# Reading a minibinder interface on a putative quinol monooxygenase

The binder covers a surface of a putative quinol monooxygenase from Ectobacillus where helices, strands and a loop meet, mixing hydrophobic side chains with polar and charged ones. All structures and binding effects here are computed predictions, not experimental measurements.

Target sequence: MIIIHATLTIDATKEALFLQEITPLLEASRAEEGNISYTLTKNAQKENEFIMVEVWKDLRAVSAHNTSTHFTAFSENARDFVIAPIELKMYEASTLK

Starting 77-residue minibinder: SEIKELAKEIFKAIEELAKAAKDAGASEDETERAKAIASFRFRALRLNTFVFGDEEEIVKAYKRVLSEYKELEKALQ

Structure prediction before any mutation:
Amino acid sequence: MIIIHATLTIDATKEALFLQEITPLLEASRAEEGNISYTLTKNAQKENEFIMVEVWKDLRAVSAHNTSTHFTAFSENARDFVIAPIELKMYEASTLK
Amino acid sequence: SEIKELAKEIFKAIEELAKAAKDAGASEDETERAKAIASFRFRALRLNTFVFGDEEEIVKAYKRVLSEYKELEKALQ
């Protein structure tokens, strides 16, 4: 199981545009065979900070997502609303009981 | 556009890098890990394009990534 945290800092004046643009990405990513979950969160302690929490079955699923047309389409517009370097973390994990 | 074509070339270069690793004796797990790391790095670049002043600078950054992946492939041969 692979967990990804992608931290995005969004231009506060562009939040509505960001949420509009990311909705197709959320829907298409959740439909991918290897996706376990794909959740956009807002940091309650930082107004402009969002964290995408992604859970994937395996590394093949991660590679498929990273090269997908829906991710590519979203990324082409990222500079319209992203204003700071994105922080990306990837973990191998298993669920504890 | 040139950026879209370069992205396709980079995706192809990632597959060729994985193939070269397999041909050099990497396990299937090692090969899939290499693909995931390479695609994850390129994902980070695509989300950080705000740092570039114009399309020409984005093209240069993509060409650098493509060159790096091709050099890694060559090193495995």
């Amino acid at each position: 199981m692979i967990i990804i945290h992608a931290t995005l800092t969004i231009d506060a004046t562009k939040e509505a545009l960001f949420l509009q643009e990311i909705t197709p990405l959320l829907e298409a990513s959740r439909a991918e065979e290897g996706n376990i979950s794909y959740t956009l969160t807002k940091n309650a302690q930082k107004e402009n900070e969002f964290i995408m929490v992604e859970v994937w079955k395996d590394l093949r699923a991660v590679s498929a997502h990273n090269t997908s047309t829906h991710f590519t389409a979203f990324s082409e517009n990222a500079r319209d609303f992203v204003i700071a370097p994105i922080e990306l973390k990837m973990y191998e994990a298993s669920t504890l009981k | 556009s040139e950026i879209k074509e370069l992205a396709k070339e980079i995706f192809k270069a990632i597959e060729e890098l994985a193939k070269a690793a397999k041909d050099a004796g990497a396990s299937e797990d090692e090969t899939e890990r290499a693909k995931a790391i390479a695609s994850f790095r390129f994902r980070a670049l695509r989300l950080n394009t705000f740092v570039f002043g114009d399309e020409e600078e984005i093209v240069k950054a993509y060409k650098r990534v493509l060159s790096e992946y091709k050099e890694l492939e060559k090193a495995l041969q």

The binder's second helix supplies most contacts and carries every replacement unless noted. Each round is compared with the baseline, the best design so far, which changes only when a round improves on it.

## Round 1: R33D and F40W

Q: What follows from R33D with F40W?

A: Predicted binding is greatly reduced. Binder D33 loses arginine's salt bridge to target E92, while W40 keeps phenylalanine's contacts with target I4, L88 and M90 and adds K89. Charge reversal, extra bulk or both may be responsible.

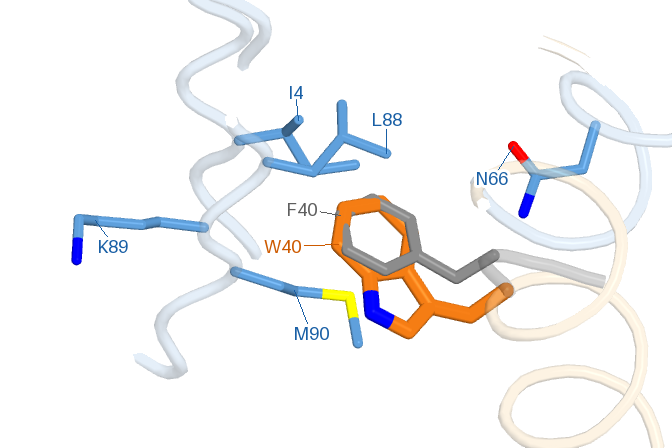
F40W near target I4, L88, K89 and M90, with the old side chain gray, the new orange and target residues blue. Throughout, dashed lines are the polar contacts of just the one model drawn; the text follows the consensus of the predictions, so the two can differ.

## Round 2: F40M and V51F

Q: How do F40M and V51F fare?

A: They come out ahead in the prediction and enter the baseline. Flexible binder M40 retains target I4, L88 and M90 and also reaches V62. Binder F51 meets target loop residue P85, where valine had no consistent contact. Either may improve hydrophobic fit.

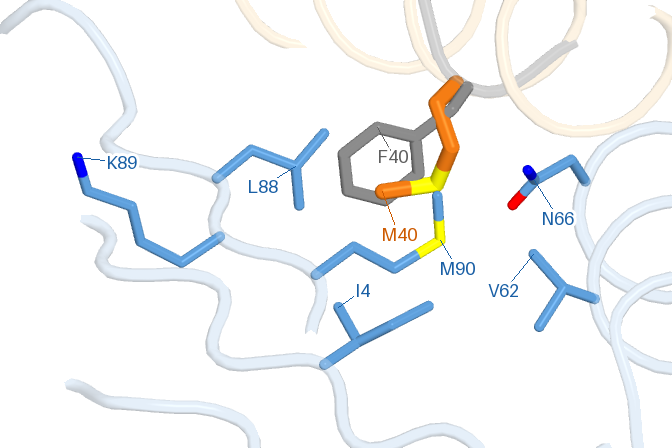
F40M among target I4, V62, L88 and M90.

## Round 3: S39T and R46F

Q: What do S39T and R46F do?

A: The calculation strongly disfavors them. Binder T39 preserves serine's hydrogen bond to target N66. F46 lies against target T72, S75 and E76 but cannot make arginine's hydrogen bonds to T72 and the N66 backbone. Neither replacement is isolated as the cause.

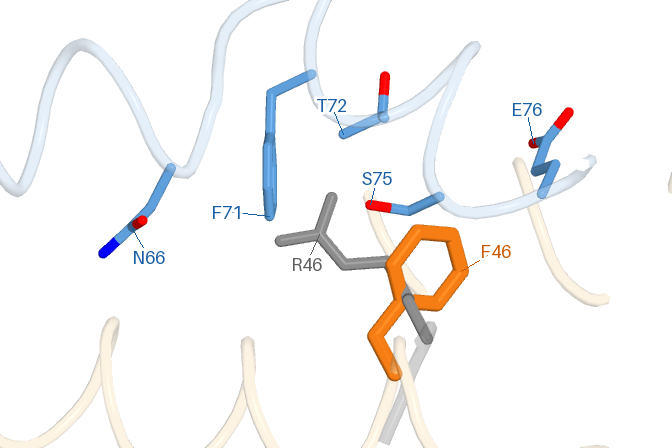
R46F beside target N66, T72, S75 and E76.

## Round 4: S39Q and R43Q

Q: What happens with S39Q and R43Q?

A: The design falls far behind in the prediction. Binder Q39 shifts its hydrogen bond from target N66 to S63. Neutral Q43 bonds to the target N66 backbone but loses arginine's salt bridge to E54 and contact with L88, plausibly weakening a central anchor.

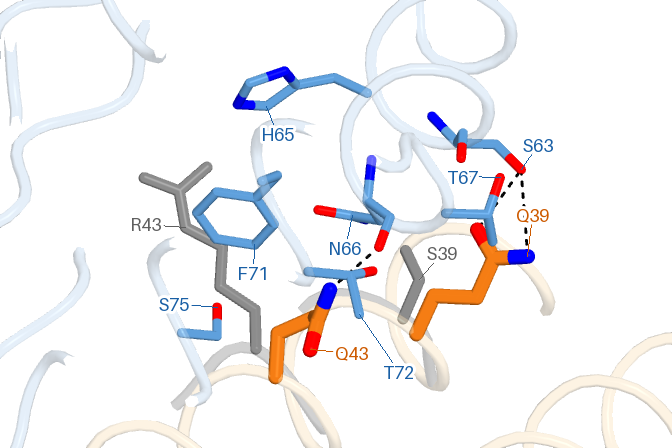
R43Q and S39Q near target S63, N66, T67 and F71.

## Round 5: M40Q and L47Y

Q: How does M40Q perform with L47Y?

A: The pair is predicted to be very damaging. Binder Q40 gains a hydrogen bond to target N66 but leaves I4, V62 and L88, suggesting that an amide suits this hydrophobic patch poorly. Y47 keeps leucine's contacts with target F71, F74, S75 and I86 and adds L88.

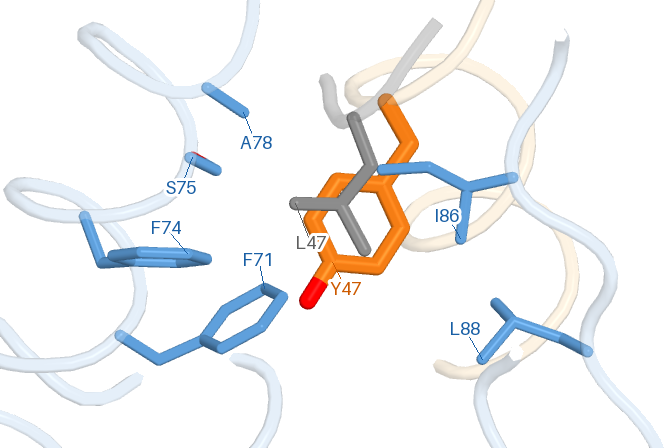
L47Y among target F71, F74, I86 and L88.

## Round 6: E32K and M40Q

Q: And E32K with M40Q?

A: Predicted binding drops sharply. Binder K32 trades a salt bridge to target R60 for an encounter between positive charges. Q40 again retains only target M90 from methionine's patch, so both repulsion and poorer packing may contribute.

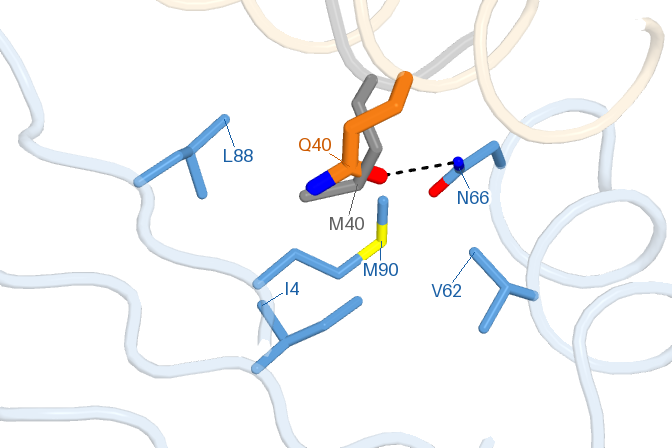
M40Q near target I4, V62, N66 and M90.

## Round 7: F11I and T49S

Q: What comes of F11I, in the first helix, with T49S?

A: The calculation favors them, and both join the baseline. Binder I11 only grazes target T67, where phenylalanine rested, and S49 loses threonine's faint contact with target R79. These losses do not explain the gain, though elsewhere binder F51 now reaches target V82 and I83.

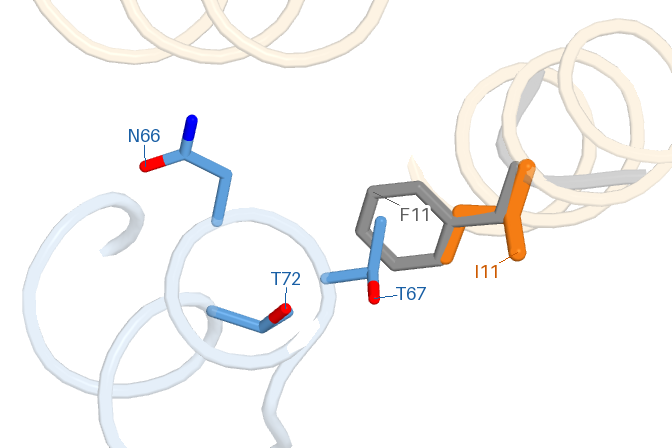
F11I near target N66, T67 and T72.

## Round 8: R46E and I58L

Q: What about R46E with I58L, in the third helix?

A: They are heavily disfavored by the calculation. Binder E46 touches target T72 and S75 but loses arginine's hydrogen bonds and contact with F71. Position 58 has no regular target contact either way, though an indirect effect remains possible.

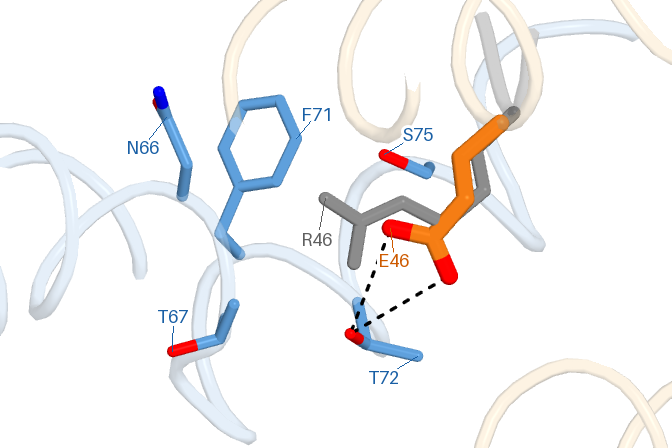
R46E beside target N66, F71, T72 and S75.

## Round 9: A44D and F50P

Q: How do A44D and F50P compare with the baseline?

A: Predicted binding is essentially unchanged, so the baseline stands. Binder D44, like alanine, only skims the target near L88. P50 keeps target R79 but loses A78, suggesting that the aromatic ring is dispensable here.

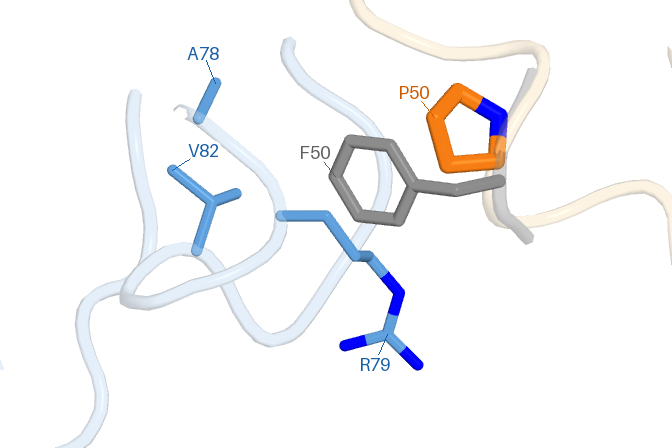
F50P near target A78, R79 and V82.

## Round 10: R43K and N48A

Q: What results from R43K and N48A?

A: They come out far behind in the prediction. Binder K43 keeps the salt bridge to target E54 but loses the N66 hydrogen bond. A48 gives up target P85 and I86, including a hydrogen bond to the I86 backbone. Preserving charge alone appears insufficient for this pair.

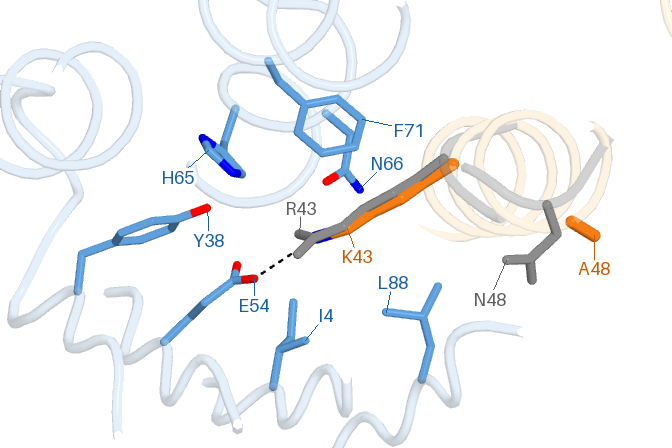
R43K and N48A, with target E54, N66, F71 and L88.

## Round 11: R43D and R46N

Q: Where do R43D and R46N lead?

A: Predicted binding is severely reduced. The binder cannot be placed reliably, so its new contacts are unknown. Both arginines previously engaged target N66 and F71, and an aspartate at binder position 43 might also repel target E54.

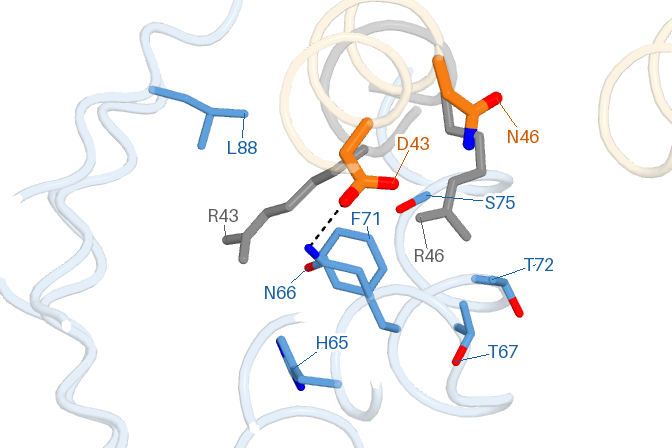
R43D and R46N, with target N66, F71 and T72.

## Round 12: R33A and F51V

Q: What is the effect of R33A with F51V?

A: The calculation disfavors the pair. Binder A33 loses the salt bridge to target E92 and scarcely reaches L59. V51 retains only P85 from the target's V82 to P85 loop stretch. Both shorter side chains cover less surface, a likely cost.

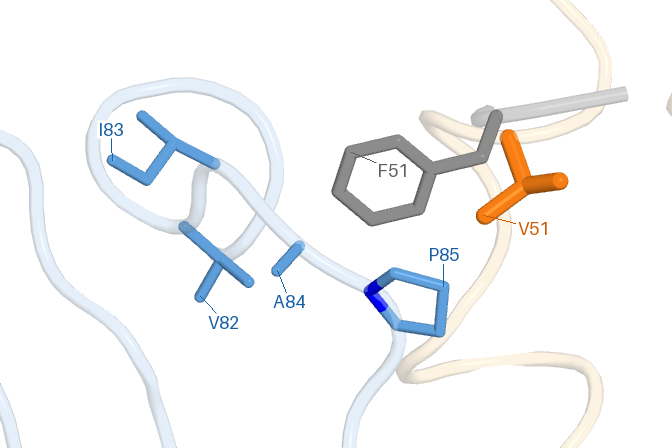
F51V beside target V82, I83, A84 and P85.

## Round 13: E32N and L47K

Q: How does the design respond to E32N and L47K?

A: Predicted binding is much reduced. Binder N32 touches target R60 without a salt bridge. K47 loses target F74 and S75 and brings a charge beside hydrophobic F71 and I86, where shedding water is probably costly.

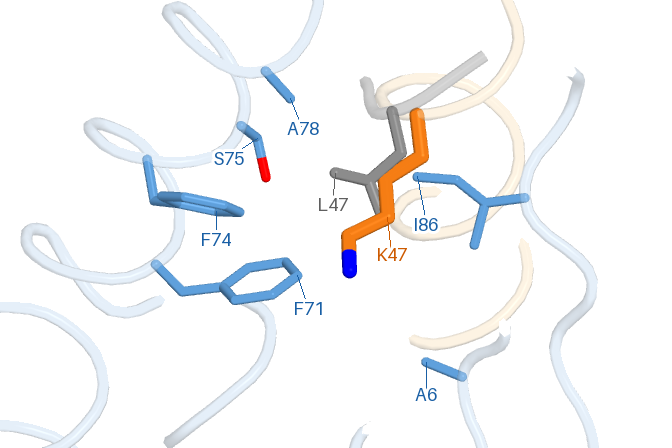
L47K among target F71, F74, S75 and I86.

## Round 14: E32R and F51Y

Q: What changes with E32R and F51Y?

A: The design comes out behind in the prediction. Binder R32 forfeits the salt bridge and only brushes target R60. Y51 keeps target P85 but loses V82, I83 and A84, perhaps because its hydroxyl fits this nonpolar loop poorly.

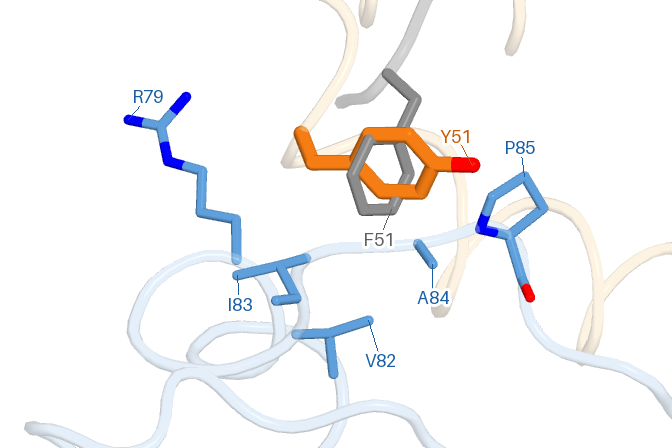
F51Y beside target V82, I83, A84 and P85.

## Round 15: K35A and F42Y

Q: What do K35A and F42Y bring?

A: They are predicted to be tolerated, leaving the baseline in place. Binder A35 largely withdraws from target S63, while Y42 reaches T67, which phenylalanine did not. The changes may be minor or may offset each other.

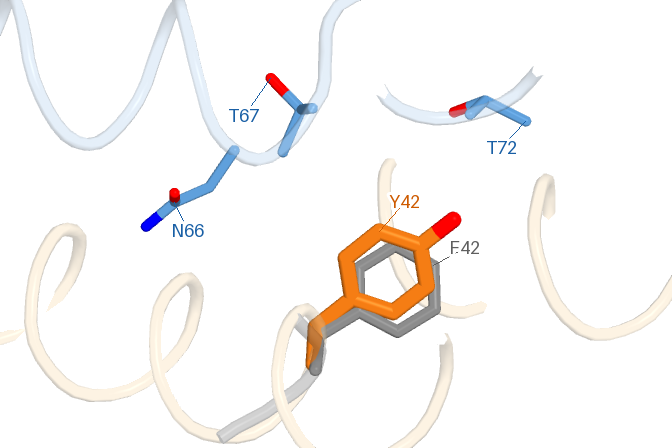
F42Y near target N66, T67 and T72.

## Round 16: R46K and F50M

Q: How does R46K fare with F50M?

A: Predicted binding is reduced. Binder K46 reproduces arginine's contacts with target N66, F71 and T72, and M50 keeps target A78 and R79 while adding V82. The contacts do not explain the decline.

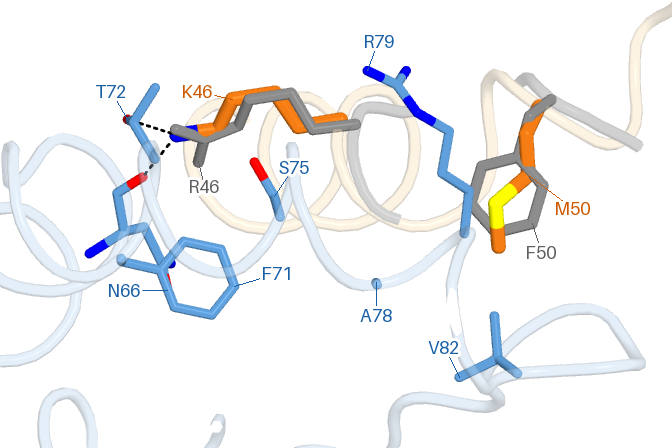
R46K and F50M, with target N66, T72, R79 and V82.

## Round 17: L47V and F50N

Q: What follows from L47V and F50N?

A: The prediction is about level, and the baseline stays. Binder V47 loses target F74 and S75 but holds F71 and I86. N50 trades contact with target A78 for a hydrogen bond to the R79 backbone. Valine shrinks the contact much as lysine did, suggesting that staying nonpolar matters more than reach.

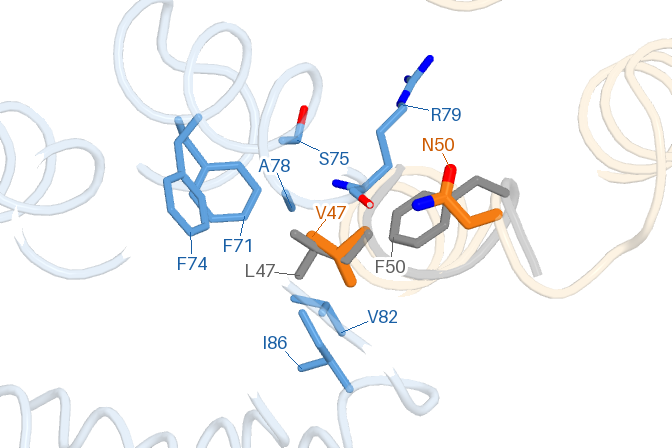
L47V and F50N, with target F71, R79 and I86.

## Round 18: E32A and R46E

Q: What happens when E32A accompanies R46E?

A: Predicted binding is roughly unchanged, and neither is kept. Binder A32 loses the salt bridge to target R60, and E46 only grazes target N66, F71, T72 and S75. Neither original side chain therefore seems essential, and round 8's large loss cannot simply be assigned to R46E.

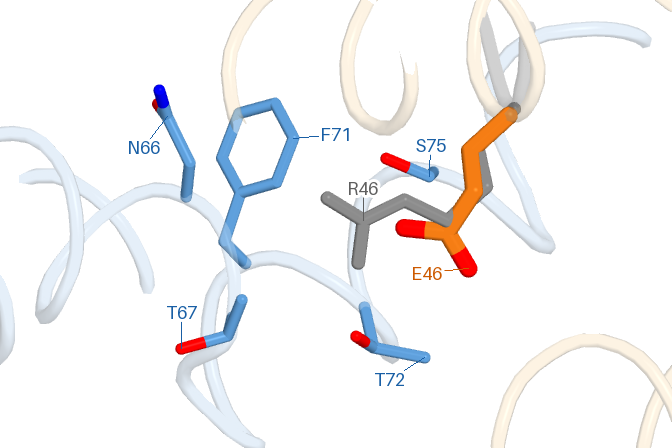
R46E near target N66, F71, T72 and S75.

## Round 19: S39D and A44M

Q: How do S39D and A44M perform?

A: The calculation strongly disfavors them. Binder D39 bonds to target S63 instead of N66, and binder A36 loses its backbone hydrogen bond to S63. M44 reaches target L88 more fully than alanine. The larger side chains may disturb how the helix sits.

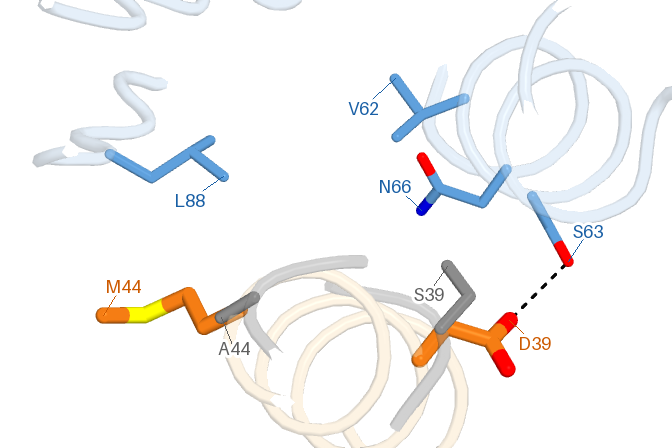
S39D and A44M, with target S63, N66 and L88.

## The overall best design

The round 7 design, carrying F11I, F40M, T49S and V51F, finishes ahead of the start with a confidently predicted interface.

Final sequence: SEIKELAKEIIKAIEELAKAAKDAGASEDETERAKAIASMRFRALRLNSFFFGDEEEIVKAYKRVLSEYKELEKALQ

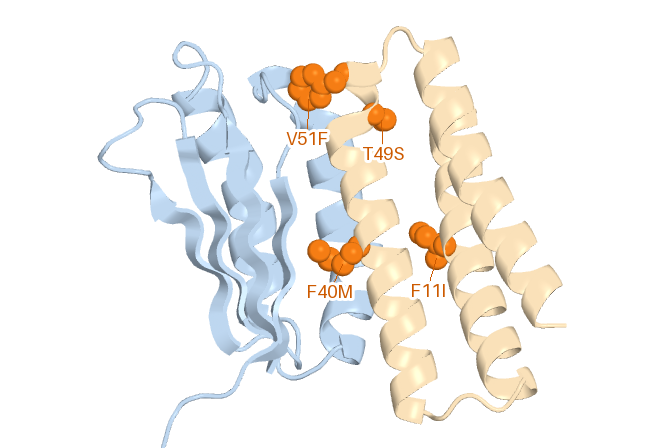
The whole final complex, with the target pale blue, the binder pale orange and side chains differing from the start as orange spheres.

## What this target wants

Because replacements come in pairs, preferences at single positions are inferences. The predictions favor a helix with three hydrophobic anchors: methionine at binder position 40 against target I4, V62, L88 and M90, leucine or valine at 47 against target F71 and I86, and phenylalanine at 51 along the target's V82 to P85 loop.

They also favor keeping the binder's polar network: R43 with target E54 and N66, S39 with target N66, N48 with the target I86 backbone, and R33 with target E92. Binder positions 35, 42 and 50 look more permissive. E32 and R46 are reasonable defaults, although they can be replaced together without a clear predicted cost.

The predictions argue against glutamine or tryptophan at binder position 40, lysine or tyrosine at 47, valine or tyrosine at 51, anything larger than serine at 39, removing arginine from 33 or 43, and a positive charge at 32 facing target R60.